Target, a CHRD domain-containing protein from Pontibacter: MNVKKSLRTHNLLLAVLMLLGTVFMTSCEKDDIDLGDLLKDDNSWKGVQLKGANEVPAVDSDGYGLLNAHYNSKTKMLKYDFVWTLGNPSDTTVAMHFHGPATPTMSAGVKRPVTGFAANSSGGSHSGAVGPLSDDEEKQLLNGLWYFNIHSKTHPSGELRGNLLKK

Starting nanobody, numbered sequentially along the chain: EVQLVESGGGLVQAGGSLRLSCAASGSISNFLSIGWYRQAPGKQRVVVASITRGGLPNYSNSVKGRFTISRDNAKNTVYLQMNSLKPEDTAVYYCWLKDEGFVLYWGQGTQVTVSS

In silico complex, binder last:
């Protein structure tokens, strides 16, 4: 009587975790990230949840994603990897952006478009980098005022959002 | 700056209907998304319906099949037809718009109260 739809969420979570691990390993091989950079400061965000509840206004979506990001203060580059699934499998992904400056309750304009993802899909994985950031952009990012989101055909102003909060 | 004025709220018995209107002071044809959110006392704001520039609607699960969003670009007006109302639908209803720069506009809200 209380057994509801848990098998769908477990399968999605397992798929997301597997994809995230694969993407992270590939990104490390392609980039000049070393262990020293990861240990030096609070410039990393791991396991940032991408959810409709984080949009402004909040979006009722069954979609989900996980984002890892690292900012290299020497190169001024923000590297990222993520997996995502839109709430409706018939929907399509139309854009992905870093936005700011915004607190978790605010909406803001685009700081960096993210390109190269599998357009017109309802999910997948992707990695890359944006930058170099200006001094003002770095200040915003490190003060927790940037967020990442994914836009869909049914939610062109945003469907899944994760905030890069100050630690 | 776009200003939004909601109307059509009120007190209605469960099972009844209301139609909300949102009049915009300027053109709504260029906005990325237009919608309605509601806020019940002590709860967070949640989107109940949205409609794209091309007229594609989306609804939260709690209102699917009962609410219908529409837009009239010539009148710069957005509507929410609310049927089969439940006490759980009691809230202040706000329309909202996001422009192409992702600036969010919303109005002052209209109260909807559904009595059992």
């Amino acid at each position: 009587m209380n057994v509801k739809k848990s098998l769908r969420t477990h399968n999605l979570l397992l798929a997301v975790l597997m994809l995230l691990g694969t993407v992270f390993m590939t990104s490390c091989e392609k980039d000049d990230i070393d262990l020293g950079d990861l240990l030096k400061d609070d410039n990393s965000w791991k396991g940032v949840q991408l959810k409709g509840a984080n949009e402004v206004p909040a979006v009722d979506s069954d979609g989900y994603g996980l984002l890892n990001a690292h900012y290299n203060s020497k190169t001024k580059m923000l590297k990222y990897d993520f997996v995502w699934t839109l709430g409706n499998p018939s929907d399509t992904t139309v854009a992905m952006h870093f936005h700011g400056p915004a607190t978790p309750t605010m909406s803001a304009g685009v700081k960096r478009p993210v390109t190269g993802f599998a357009a017109n899909s309802s999910g997948g994985s992707h990695s890359g980098a944006v930058g170099p950031l200006s001094d003002d952009e770095e200040k915003q990012l490190l003060n927790g005022l940037w967020y990442f989101n994914i836009h869909s055909k049914t939610h062109p102003s945003g469907e899944l959002r994760g905030n890069l909060l100050k630690k | 700056e776009v200003q939004l004025v909601e109307s059509g709220g009120g007190l209605v018995q469960a099972g009844g209907s209301l139609r909300l209107s949102c009049a915009a002071s300027g053109s709504i044809s260029n906005f990325l998304s237009i919608g309605w959110y509601r806020q019940a006392p002590g709860k967070q704001r949640v989107v109940v319906a949205s409609i794209t520039r091309g007229g594609l609607p989306n609804y939260s699960n709690s209102v699917k099949g009962r609410f219908t969003i529409s837009r009239d670009n010539a009148k710069n007006t957005v509507y929410l037809q609310m049927n089969s109302l439940k006490p759980e639908d009691t809230a202040v209803y706000y329309c909202w718009l996001k422009d192409e720069g992702f600036v969010l506009y919303w109005g002052q809200g209209t109260q909807v109260t559904v009595s059992s």

All structures and effects on binding described here are computed, not measured in an experiment.

## Candidate 1

Q: What does W96H do in the binder's CDR3?

A: It brings a large predicted loss. Trp96 rests against target Pro57, while the histidine variant cannot be placed reliably. Proline pairs well with broad aromatic faces, and the smaller, more polar ring may offer too little.

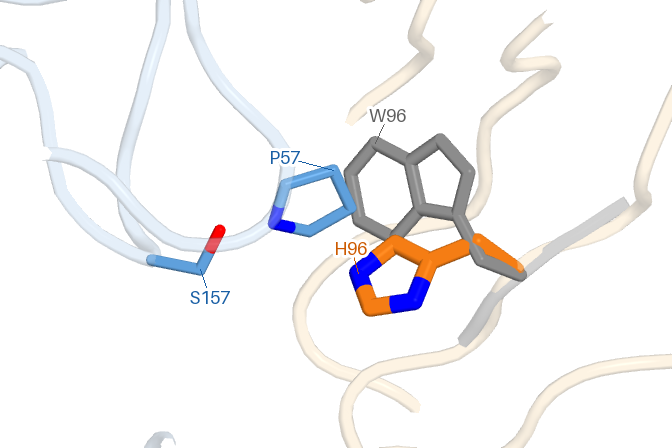
W96H overlaid on the incumbent's pose, with the old side chain gray, the new one orange and target Pro57 and Ser157 blue. In every panel, a dashed line is a polar contact in that particular model; the description keeps to bonds found in a majority of the models.

## Candidate 2

Q: How does L56F/N58K fare in CDR2?

A: The predicted loss is large, with no dependable binding position. In the incumbent, Leu56 meets target Thr154 and Asn58 hydrogen-bonds to target His155. Added bulk or charge could disturb this patch, but neither mutation is tested alone.

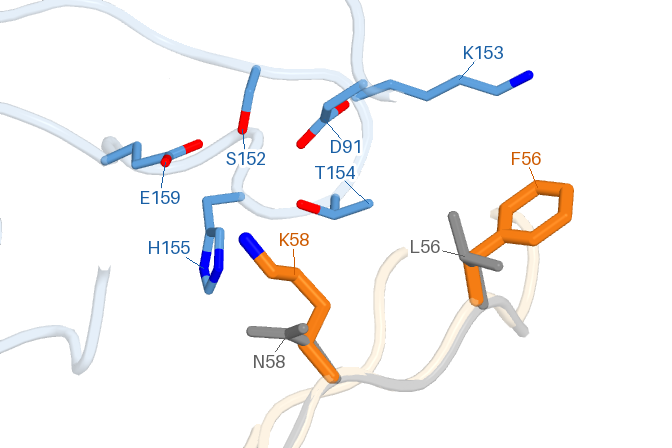
L56F/N58K overlaid on the incumbent's pose, near target Lys153, Thr154 and His155.

## Candidate 3

Q: What follows from L32I/N58P, spanning CDR1 and CDR2?

A: A large predicted loss follows, and the complex is uncertain. Leu32 only grazes target Pro156. Proline cannot reproduce Asn58's hydrogen bond to target His155 and may strain the backbone, though the isoleucine could also contribute.

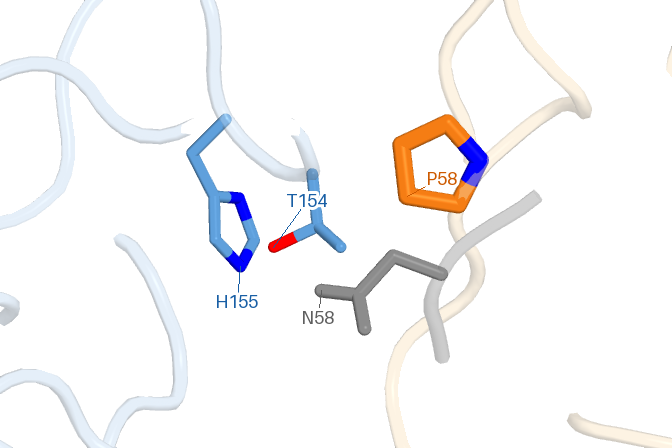
N58P beside target Thr154 and His155.

## Candidate 4

Q: What is the effect of S33M/K98S, in CDR1 and CDR3?

A: This pair gives a large predicted loss and no reliable placement. Ser33 makes little contact, but Lys98 hydrogen-bonds to target Ser107 and the backbones of Val56 and Ser157. Serine may be too short to reach them, or Met33 may crowd the interface.

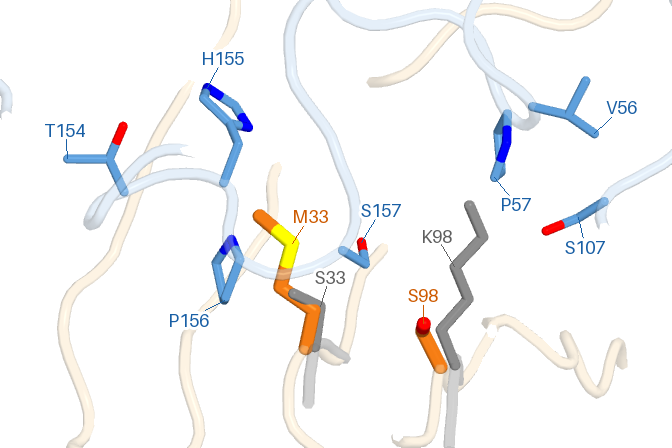
S33M/K98S overlaid on the incumbent's pose, near target Val56, Ser107, Pro156 and Ser157.

## Candidate 5

Q: How does CDR2 respond to S50F?

A: The result is a large predicted loss. Ser50 just brushes target Thr154 and His155. A phenyl ring may not fit there, although the variant yields no trustworthy complex to confirm this.

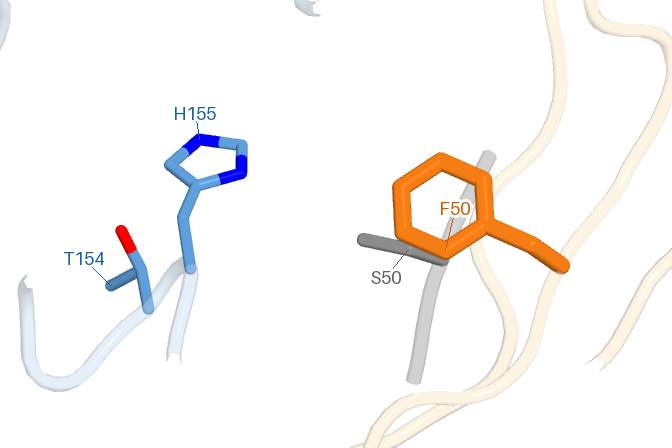
S50F beside target Thr154 and His155.

## Candidate 6

Q: What does S33N do in CDR1?

A: It earns a predicted gain and becomes the incumbent. Where serine hardly reaches target Pro156 and Ser157, Asn33 lies against both and hydrogen-bonds to Ser157's side chain and backbone. These contacts apparently outweigh binder Lys98 giving up its bond to that backbone.

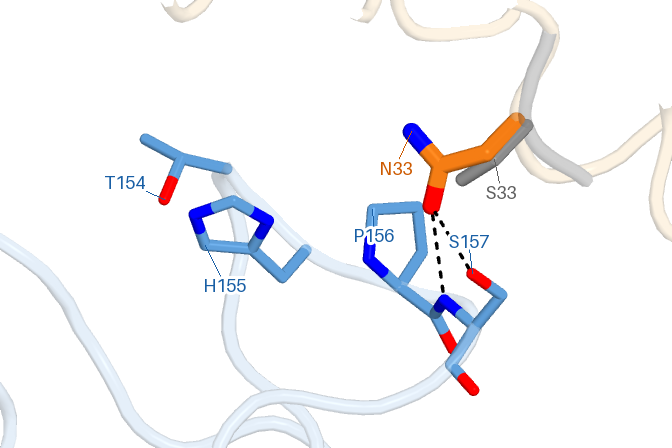
S33N beside target Pro156 and Ser157.

## Candidate 7

Q: How does N33R/G101S, in CDR1 and CDR3, compare with the incumbent?

A: It shows a large predicted loss, without a credible pose. Arginine may be too long to keep Asn33's bonds to target Ser157. Binder Gly101 only skims target Ala108 and Gly109, but its flexibility could matter too.

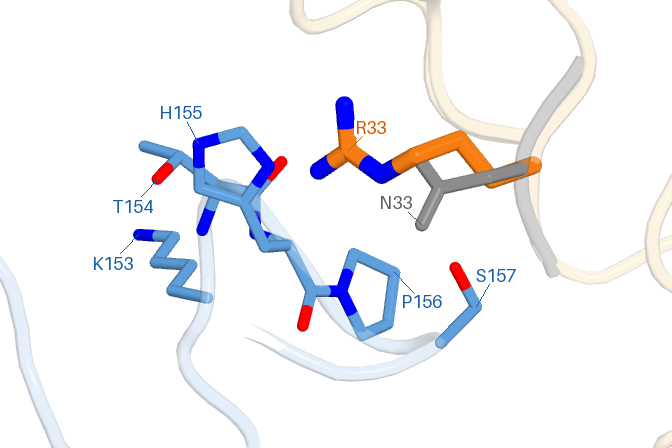
N33R overlaid on the incumbent's pose, near target Lys153 through Ser157.

## Candidate 8

Q: What happens with F102S in CDR3?

A: A large predicted loss results. Phe102 nestles among target His97, His99, Val110, His151 and Ser157, and its backbone hydrogen-bonds to target Ser107. Serine probably leaves this site unfilled, and the variant has no reliable placement.

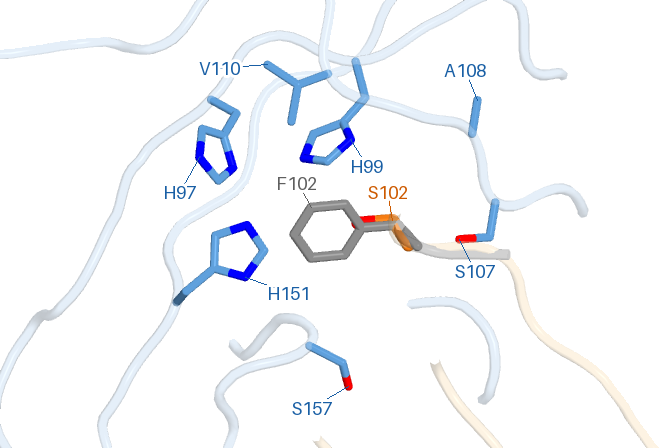
F102S overlaid on the incumbent's pose, near target His97, His99, Val110 and His151.

## Candidate 9

Q: Where does S50A in CDR2 lead?

A: It leads to a large predicted loss and an uncertain complex. Only a hydroxyl is removed, and Ser50 scarcely meets target His155, so the contacts do not explain the result.

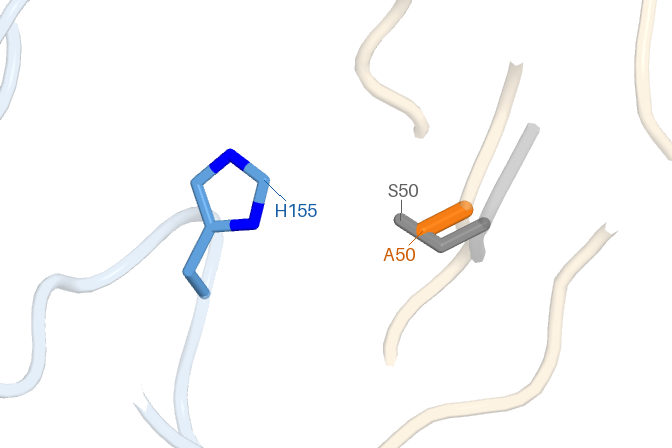
S50A beside target His155.

## Candidate 10

Q: What comes of N33T/L104N, in CDR1 and CDR3?

A: A predicted gain makes this the incumbent. Thr33 keeps a hydrogen bond to target Ser157 but gives up asparagine's packing and backbone bond. Asn104 trades leucine's packing against target Val56 and Pro57 for a hydrogen bond to Val56's backbone.

Elsewhere, binder Leu32 settles against target Pro156 and Ser157, and binder Tyr37 bonds to the backbone of target Ala58. Binder Val47 loses its contacts with target Pro57 and Ala58. The benefit may lie in this wider adjustment, and neither mutation can claim it alone.

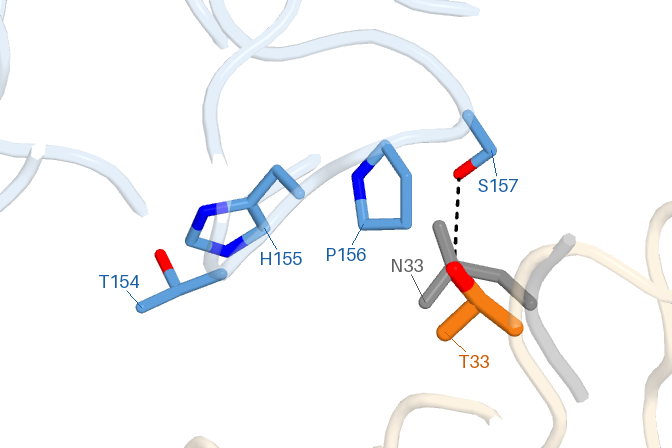
N33T beside target Pro156 and Ser157.

## Candidate 11

Q: How does T52S/F102G fare across CDR2 and CDR3?

A: It suffers a large predicted loss, with no dependable pose. Thr52 sits against target Thr154 and Pro156, and Phe102 against target His99, Val110 and His151. Given F102S, the missing ring is a likely cause, though Thr52's methyl may also count.

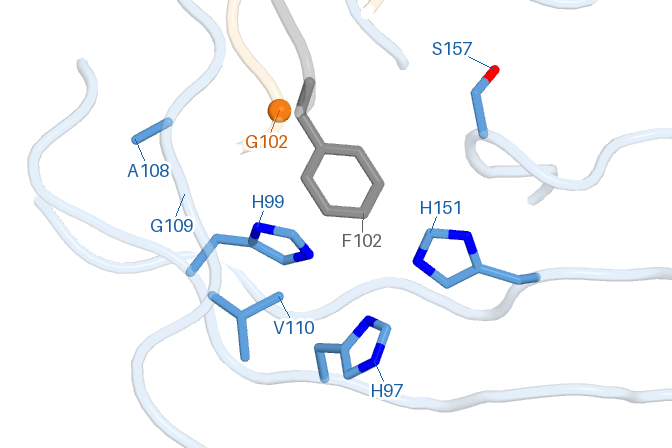
F102G beside target His99, Val110 and His151.

## Candidate 12

Q: What does N58S/K98Q do in CDR2 and CDR3?

A: It delivers a predicted gain, and both mutations carry forward. Asn58's bond to the backbone of target Thr154 and its packing against His155 dwindle to glancing contact with serine. Gln98 drops lysine's bonds to target Ser107 and the Val56 backbone, but stays against target Ser157 and now hydrogen-bonds to it.

Binder Asn104 picks up a bond to target Ser107, which may compensate. Binder Ser60 and Trp96 gain packing against target Asp60 and Ser157, respectively, while binder Leu32 leaves Ser157. The two mutations' contributions cannot be separated.

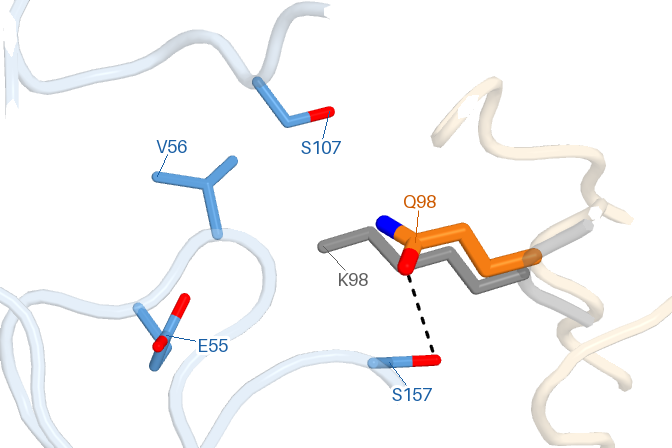
K98Q beside target Val56, Ser107 and Ser157.

## Candidate 13

Q: What is the effect of T33S/F102G, in CDR1 and CDR3?

A: The predicted loss is large, and placement is unreliable. Serine could in principle keep Thr33's bond to target Ser157, whereas glycine cannot replace the ring against target His99, Val110 and His151. That makes F102G the likelier cause.

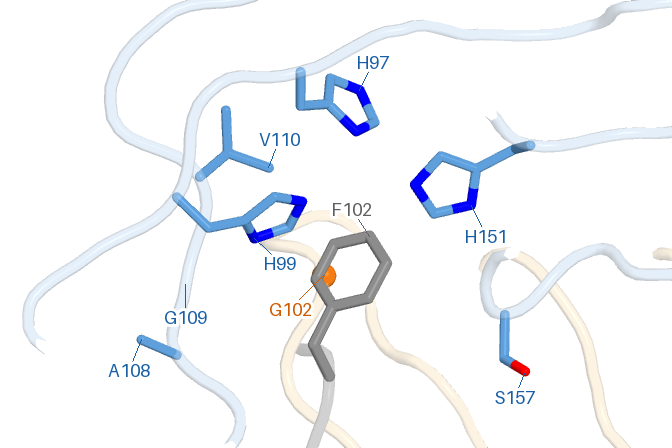
F102G near target His97, His99, Val110 and His151.

## Candidate 14

Q: How does CDR3 respond to G101L/F102A?

A: The pair produces a large predicted loss and no convincing complex. Gly101 lightly touches target Gly109. Leucine there apparently cannot make up for removing Phe102's ring, and may itself restrict the loop.

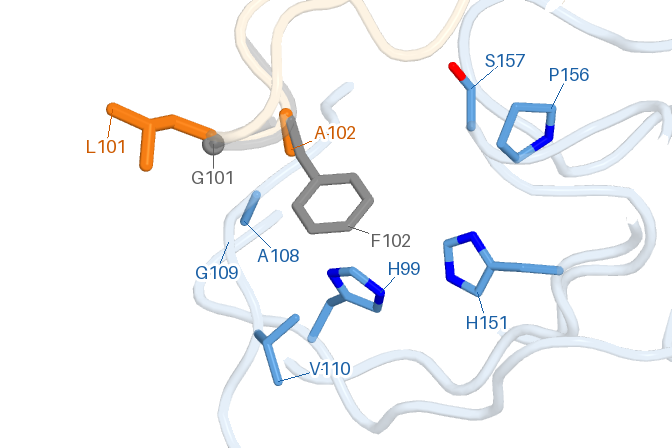
G101L/F102A overlaid on the incumbent's pose, near target His99, Gly109, Val110 and His151.

## Candidate 15

Q: What follows from L56Q/G101R, in CDR2 and CDR3?

A: A large predicted loss accompanies a different pose. Leu56 leans on target Lys153, whereas Gln56 finds no steady partner. Arg101 replaces glycine's faint contact with hydrogen bonds to the backbone of target Val110, but lies near target Lys111. Charge repulsion, lost packing or both may outweigh the new bonds.

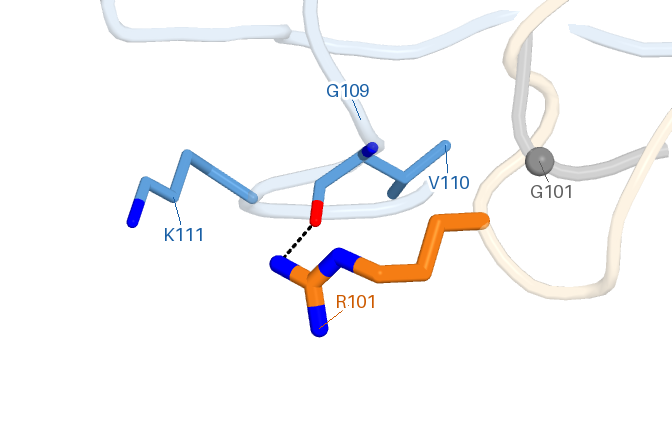
G101R beside target Gly109, Val110 and Lys111.

## What the target wants

Candidate 12 is the best design, carrying S33T/N58S/K98Q/L104N, with a large predicted gain over the start and a confidently modelled interface: EVQLVESGGGLVQAGGSLRLSCAASGSISNFLTIGWYRQAPGKQRVVVASITRGGLPSYSNSVKGRFTISRDNAKNTVYLQMNSLKPEDTAVYYCWLQDEGFVNYWGQGTQVTVSS

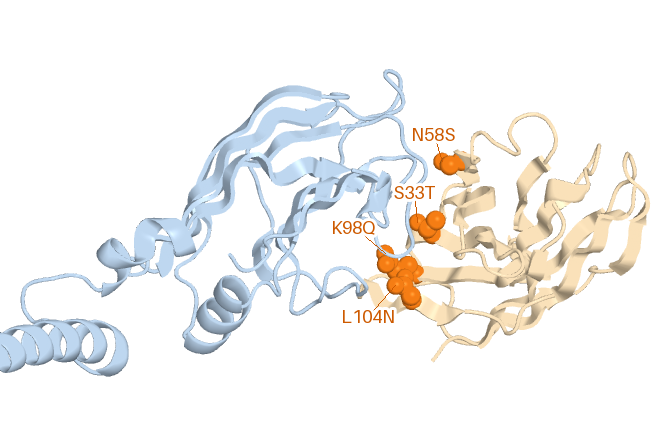
The final complex, with the target pale blue, the binder pale orange and side chains that differ from the start as orange spheres.

The predictions favor aromatic anchors: binder Phe102 against target His99, Val110 and His151, and binder Trp96, joined by Tyr37 and Trp106, around target Pro57. They also favor neutral hydrogen-bonding side chains, with binder Thr33 and Gln98 engaging target Ser157, and binder Asn104 linking target Ser107 and the Val56 backbone. These polar choices, like Ser58, are supported only in combination.

Further contact comes from binder Thr52 and Leu56 along target Lys153, Thr154 and Pro156, and from framework Val47, Ser60 and Asn61 around target Asp60.

The predictions disfavor removing the binder's Phe102 ring, changing Trp96 to histidine, or replacing Ser50 with alanine or phenylalanine. Paired mutations argue more tentatively against long side chains at binder position 33, lysine or proline at 58, and replacing Leu56 or Gly101, including with a positive charge near target Lys111.